Researcher: The surface this nanobody covers spans a helix, neighbouring strands and a glycine-rich loop on immunity protein 27 of a bacterial polymorphic toxin system.

The target sequence is MQLTPEETQLIGAWLYTNAKLQADANAQRIEWLLDHQLRYVARDESGWLRLYQDPADGRYWELSFPQGHLQGGGPPALTRLEREEAIRRYGLVC

The starting nanobody is QVQLVESGGGLVQAGGSLRLSCAASGSILGFYVKGWYRQAPGKERELVAAITLLGTTKYADSVKGRFTISRDNAKNTVYLQMNSLKPEDTAVYYCNFADSVGFRPDPDAETYWGKGTPVTVSS

Backbone model:
């Protein structure tokens, strides 16, 4: 379930199975990555965007909720940020 | 500003069942992990059960198979169905909402706690 070098974005989704909503494989993988792999770095001023870093290769990943407006909340998404953009957006000290 | 309100506690005989509910009042920011903790007199507070937005659950070994956590994300509500209750389950039960996606909290994550609902299981 580790992130590959080629991946730049994971987008979670809700699936309809047996007449109920369930998290898809990407959403479950994001949850696992946040629990076991990714290291928290910072959150933005709103608290809705959060920056993590993969200790395996140093890449930065931004956690977001693109469908956060949905009733009951939307599934998570991870988007790779370039180092310079992560530093600038989150005010990181080099 | 955000308050968690527990309900459903009380006195019950051993072998009985109770269903706890906890709802958030006010606006909450992405609090996806919800849980129940308990504290008996003279003991440390312990996790009973937790559930994520995505439906992933975990349970203390002492309640596994007897208690079921569930949630209604649209209502910002978490439930605990407690079956086959034992006198050892006697405690004050607290709900907890955590500002995290998975069970590992971010270091600056905010959490909210309810005031607690007492549960007494008589033999």
């Amino acid at each position: 379930m580790q992130l590959t070098p080629e991946e730049t974005q994971l987008i979670g989704a809700w699936l309809y199975t047996n007449a109920k909503l369930q998290a898809d494989a990407n959403a479950q993988r994001i949850e696992w990555l946040l629990d076991h792999q990714l290291r928290y770095v910072a959150r933005d001023e709103s608290g809705w965007l959060r920056l993590y870093q993969d200790p395996a290769d140093g890449r930065y990943w931004e956690l977001s909720f693109p469908q956060g407006h949905l009733q009951g909340g939307g599934p998570p998404a991870l988007t790779r940020l370039e180092r310079e953009e992560a530093i600038r957006r989150y005010g990181l000290v080099c | 500003q955000v308050q968690l309100v527990e309900s459903g506690g009380g006195l019950v005989q051993a072998g009985g069942s109770l269903r706890l509910s906890c709802a958030a009042s006010g606006s909450i920011l992405g609090f996806y992990v919800k849980g129940w903790y308990r504290q008996a007199p003279g003991k440390e507070r312990e996790l009973v059960a937790a559930i994520t937005l995505l439906g992933t659950t975990k349970y203390a070994d002492s309640v596994k198979g007897r208690f079921t956590i569930s949630r209604d994300n649209a209502k910002n509500t978490v439930y605990l169905q407690m079956n086959s209750l034992k006198p050892e389950d006697t405690a004050v039960y607290y709900c907890n909402f955590a500002d995290s996606v998975g069970f590992r909290p971010d270091p600056d994550a905010e959490t909210y706690w309810g005031k607690g609902t007492p549960v007494t299981v008589s033999s």

Numbering is sequential along each chain, with no antibody scheme. What kind of evidence do we have?

Modeller: All structures and effects on binding are computed, with none measured experimentally.

Researcher: What do the binder edits L29F and D106P do?

Modeller: This mutant outperforms the start in silico, and both edits carry forward. In CDR1, F29 keeps target W48 and adds G47. In CDR3, P106 stays against target Y40 but gives up salt bridges to R43 and R50 and a hydrogen bond to Y52. Extra nonpolar contact or a stiffer loop may outweigh those losses.

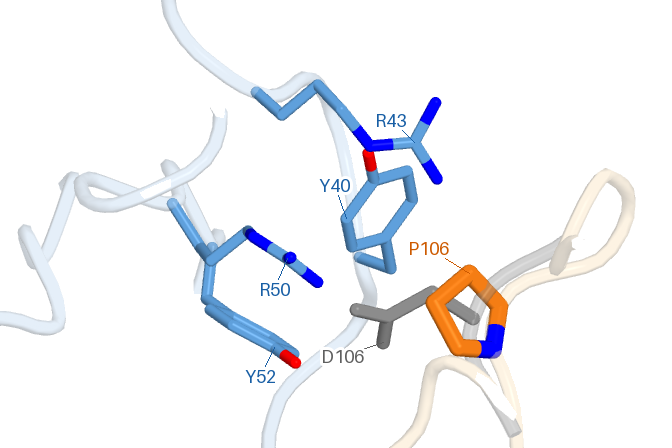
D106P is shown beside target Y40, R43, R50 and Y52, with the old side chain gray, the new one orange and target residues blue. Throughout, dashed lines are the polar contacts of just the one model drawn; the text follows the consensus of the predictions, so the two can differ.

Researcher: And V101L with the reversal P106D?

Modeller: Predicted binding is about unchanged, so neither is kept. D106 recovers its salt bridges and hydrogen bond, while L101 trades target F65 for P76. Restoring those polar contacts brings no net gain in this pairing.

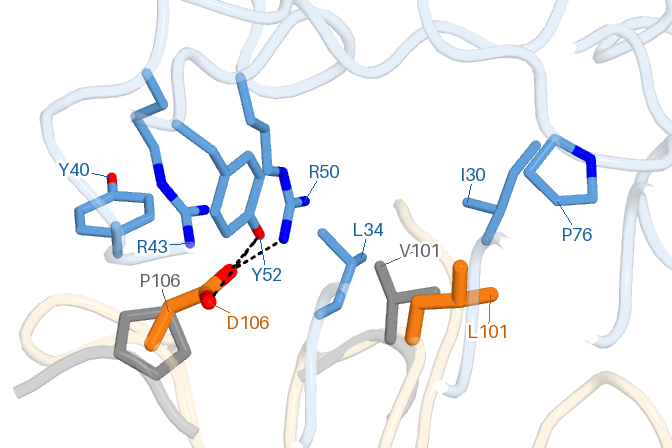
V101L and P106D are shown with target L34, Y40, R43, R50, Y52 and P76.

Researcher: What about F31P and G102S?

Modeller: The mutant scores about level with the best design so far, which stays. P31 loses target W48 but retains R50 and F65. S102 rests against target L34 and D35, where glycine only grazed E31 and D35, and binder F103 loses its backbone hydrogen bond to target D35. Gains and losses may cancel.

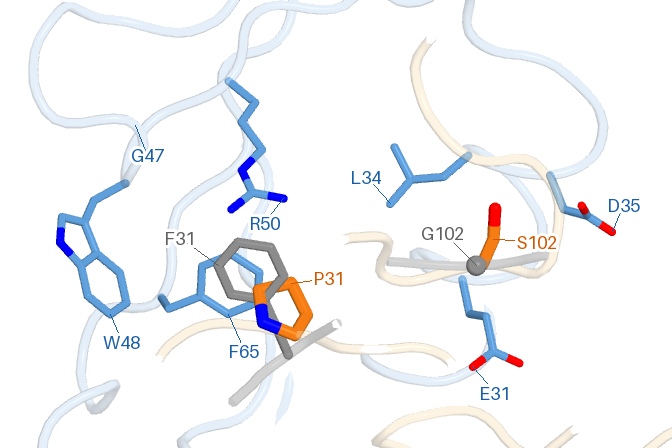
F31P and G102S are shown with target L34, D35, W48, R50 and F65.

Researcher: How do L53F and V101L fare?

Modeller: They are expected to enhance affinity, and both are kept. In CDR2, F53 holds target W14 and also reaches G73. L101 keeps target L34 and F65, exchanging L63 for P76. Larger hydrophobic side chains plausibly fill this nonpolar patch better, though neither edit is tested alone.

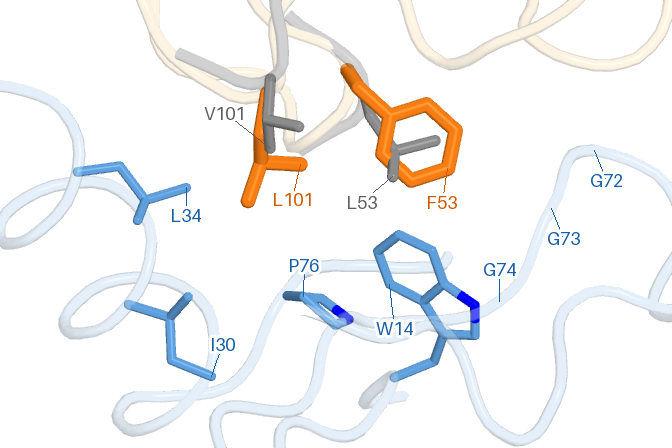
L53F and V101L are shown with target W14, L34, G73 and P76.

Researcher: What happens with K34M and S100N?

Modeller: This mutant scores far below the best design so far. Binder position 34 has no steady target contact before or after, and N100 merely brushes target R50. The contacts do not explain the drop.

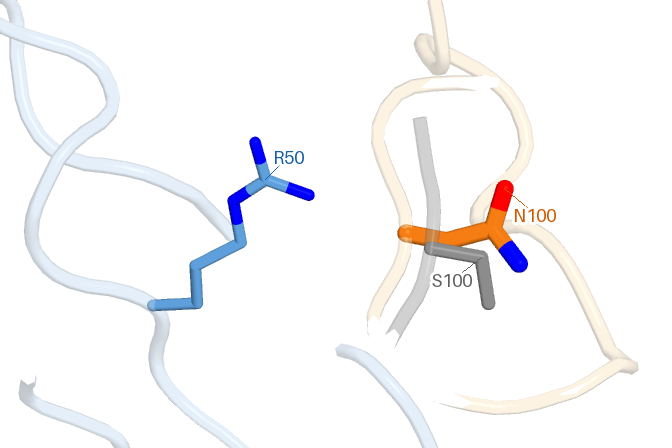
S100N is shown beside target R50.

Researcher: And G102R with R104W?

Modeller: The pair is predicted to diminish binding sharply. Binder R104 normally hydrogen-bonds to the backbone of target L34, D35 and L38, around a helix end. The mutant cannot be placed reliably, so its contacts are unknown. Tryptophan probably cannot reproduce that network, and arginine at 102 may crowd the helix.

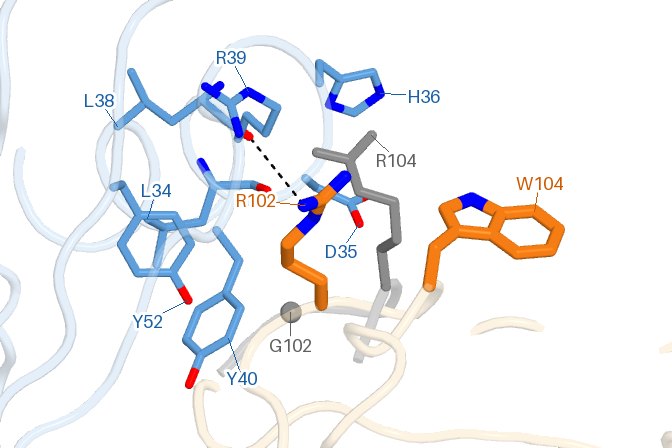
G102R and R104W are shown with target L34, D35, H36 and L38.

Researcher: What comes of F31Y and F103V?

Modeller: They underperform by a wide margin in silico. Y31 leaves target W48 for W14, G72 and G74, hydrogen-bonding to the G74 backbone. Meanwhile binder F53 loses target G73, and binder L54 loses target A27. V103 preserves the backbone bond to target D35. Tyrosine may disturb CDR2, but the valine could also contribute.

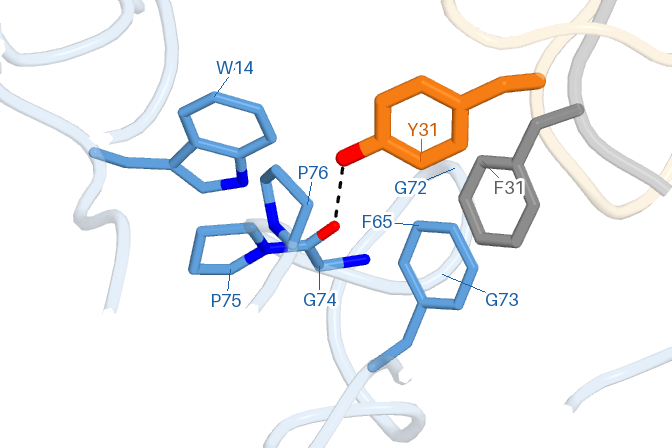
F31Y is shown with target W14, F65, G72 and G74.

Researcher: How about F29Y and T52A?

Modeller: These are expected to reduce affinity. Y29 keeps target W48 but loses G47. Alanine lacks the hydroxyl through which binder T52 bonds to target E31, and hardly reaches that glutamate. Either loss could matter.

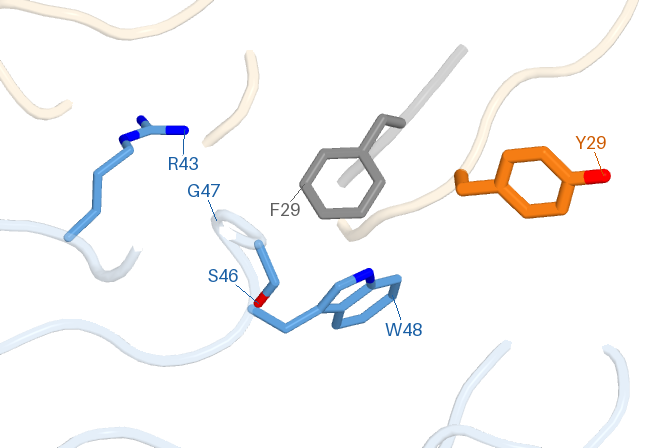
F29Y is shown with target R43, S46, G47 and W48.

Researcher: What do F31L and G102V do?

Modeller: The mutant scores below the best design so far. L31 still meets target W48 and F65. V102 presses against target E31, L34 and D35, while binder F103 loses its backbone bond to target D35. That bond also disappears in the level-scoring G102S mutant, so its loss alone is a doubtful explanation.

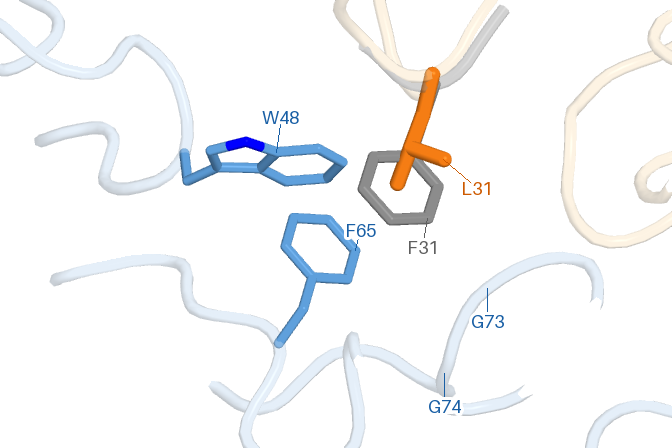
F31L is shown with target W48, F65, G73 and G74.

Researcher: And G30D with L54I?

Modeller: Expected affinity hardly moves, and neither is adopted. D30 gains a hydrogen bond to the backbone of target G73. I54 keeps leucine's target partners, W14, A23, A27, E31 and P76, and adds Q28, while binder D108 loses target Y40. A similarly sized aliphatic side chain seems tolerated at 54.

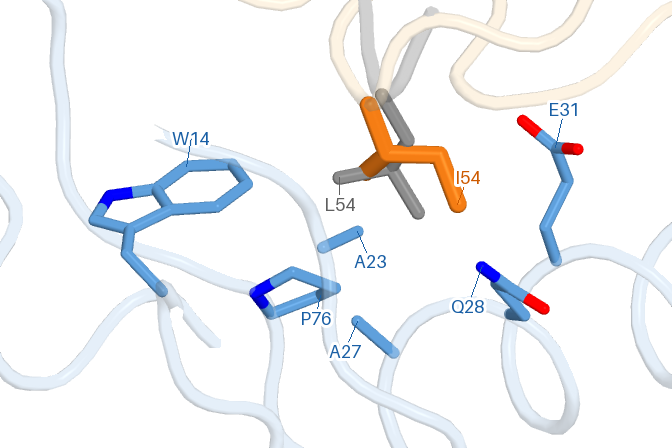
L54I is shown with target W14, A23, A27, Q28, E31 and P76.

Researcher: What about F29I and L54Y?

Modeller: Together they are predicted to diminish binding greatly. I29 retains target W48 without G47. Y54 touches the same residues as leucine, but binder F53 and N73 lose target G73 and G72, respectively. The bulkier ring may shift its neighbours off that loop.

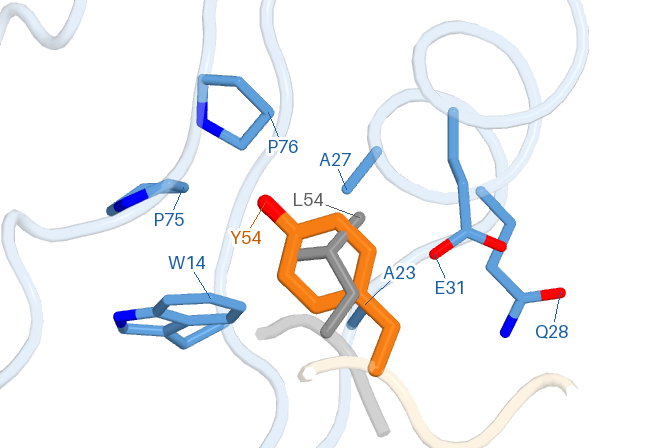
L54Y is shown with target W14, A23, A27, E31 and P76.

Researcher: And L54Y paired with G102A?

Modeller: This also scores far below the best design so far. Y54 keeps only target A23 and P76, A102 leans on target D35, and binder F29 loses target G47 and W48. Both tyrosine mutants separate binder F53 from target G73, suggesting a poor fit at 54, although neither isolates the edit.

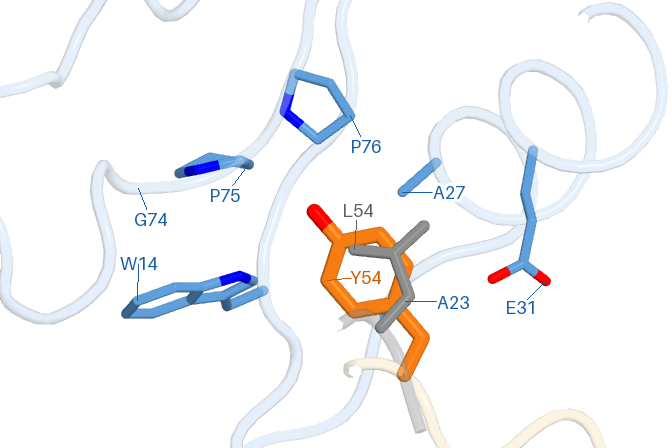
L54Y is shown with target W14, A23, A27, E31, G74 and P76.

Researcher: How do F31L and D99Y fare?

Modeller: They underperform in silico. Y99 lies against target R50 but cannot form aspartate's salt bridges to R43 and R50. L31 loses target W48, and binder R104 loses its bonds to the target backbone at L34 and L38. Lost charge pairing is a plausible cost, though the other F31L mutant also falls with D99 intact.

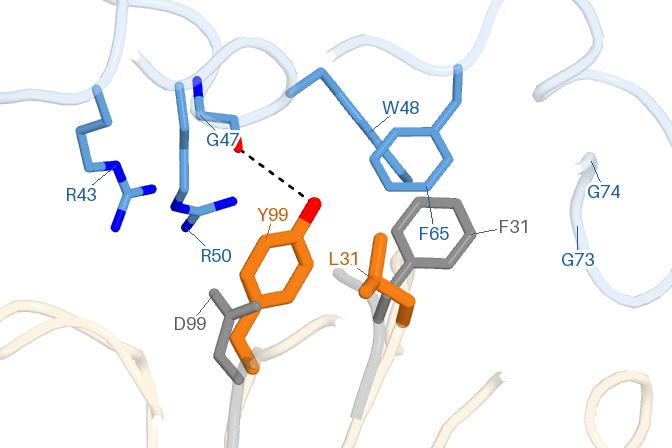
D99Y and F31L are shown with target R43, W48, R50 and F65.

Researcher: What happens with I28P and A98V?

Modeller: They are predicted to boost binding, and both carry forward. Neither position has steady target contact before or after. Elsewhere, binder D99 gains a backbone hydrogen bond to target R50, and binder L101 reaches target L63. Proline and branched valine may shape their loops favorably, but that is an inference.

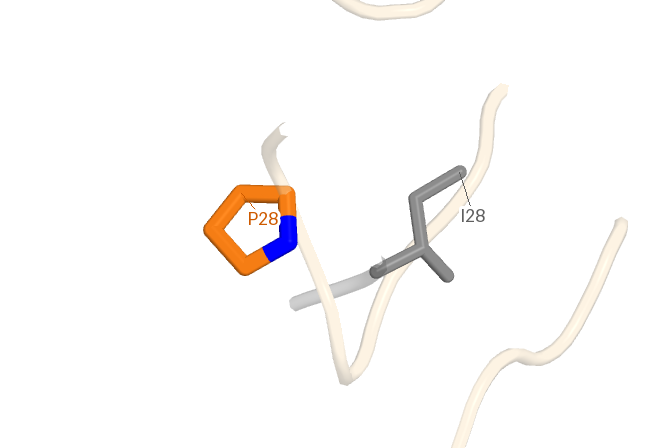
I28P is shown with the old binder laid onto the new pose and no target residue close enough to draw.

Researcher: And L54G with S100D?

Modeller: This pair is expected to reduce affinity severely. No dependable bound arrangement emerges, so the new contacts are unknown. Glycine removes the side chain that sits among target W14, A23, A27, E31 and P76, which may leave a gap. Binder S100 only skims target R50, but a new charge there could matter too.

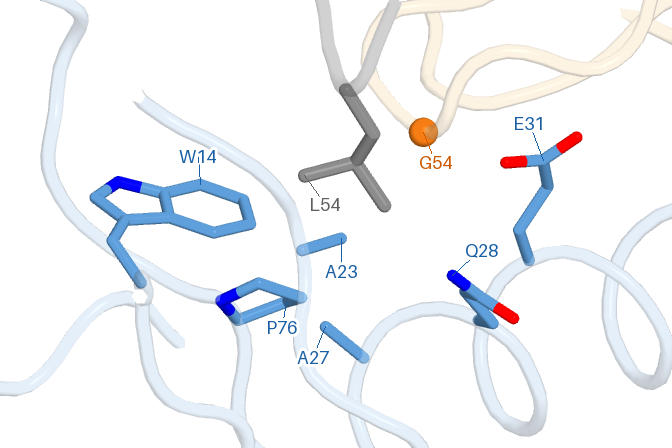
L54G is shown with target W14, A23, A27, E31 and P76.

Researcher: What about F29M and F53Q?

Modeller: The mutant scores below the best design so far. M29 keeps target W48 and adds S46. Q53 hydrogen-bonds to the backbone of target G72, giving up the ring's contacts with W14, G73 and G74. Binder F31 also loses target W48. The polar bond may be poor compensation for aromatic contact.

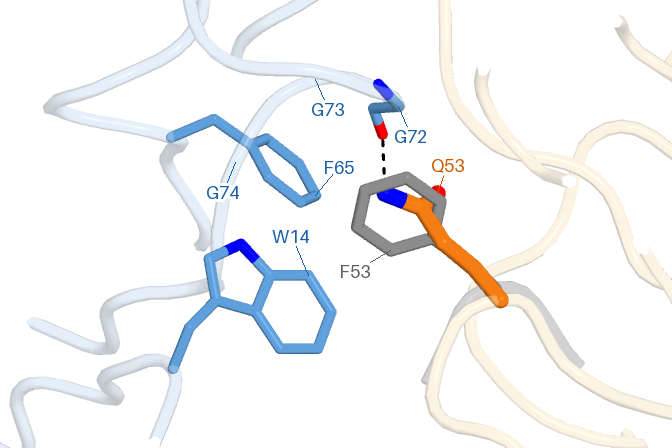
F53Q is shown with target W14, G72, G73 and G74.

Researcher: Which design is best overall?

Modeller: The one carrying I28P, L29F, L53F, A98V, V101L and D106P. It scores far above the start in silico, and its interface is predicted with confidence.

Its sequence is QVQLVESGGGLVQAGGSLRLSCAASGSPFGFYVKGWYRQAPGKERELVAAITFLGTTKYADSVKGRFTISRDNAKNTVYLQMNSLKPEDTAVYYCNFVDSLGFRPPPDAETYWGKGTPVTVSS

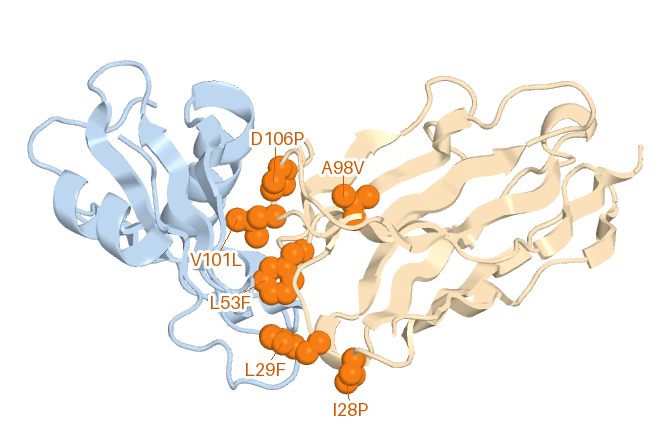
The whole final complex is shown with the target pale blue, the binder pale orange and side chains that differ from the start as orange spheres.

Researcher: What does this target want from a binder?

Modeller: The predictions favor hydrophobic side chains over its nonpolar patches: phenylalanines at binder 29 and 31 against target W48, phenylalanine at 53 against target W14 and the glycine-rich loop, leucine or isoleucine at 54 beside the helix, and leucine at 101 among target L34, L63, F65 and P76.

They also favor keeping the polar anchors. Binder T52 and T56 offer hydroxyls to target E31, binder R104 bonds to the backbone at the helix end, and acidic binder D99 and D108 face the target's arginines. Binder P106 and P107 cover target Y40, while binder P28 and V98 may help indirectly.

Because the edits come in pairs, the cautions are tentative. The predictions disfavor mutants with tyrosine or glycine at binder 54, tyrosine or leucine at 31, glutamine at 53, valine or arginine at 102, or replacements for T52, D99 or R104, as well as K34M with S100N. They give no support for adding a hydrogen bond at the expense of the hydrophobic fit.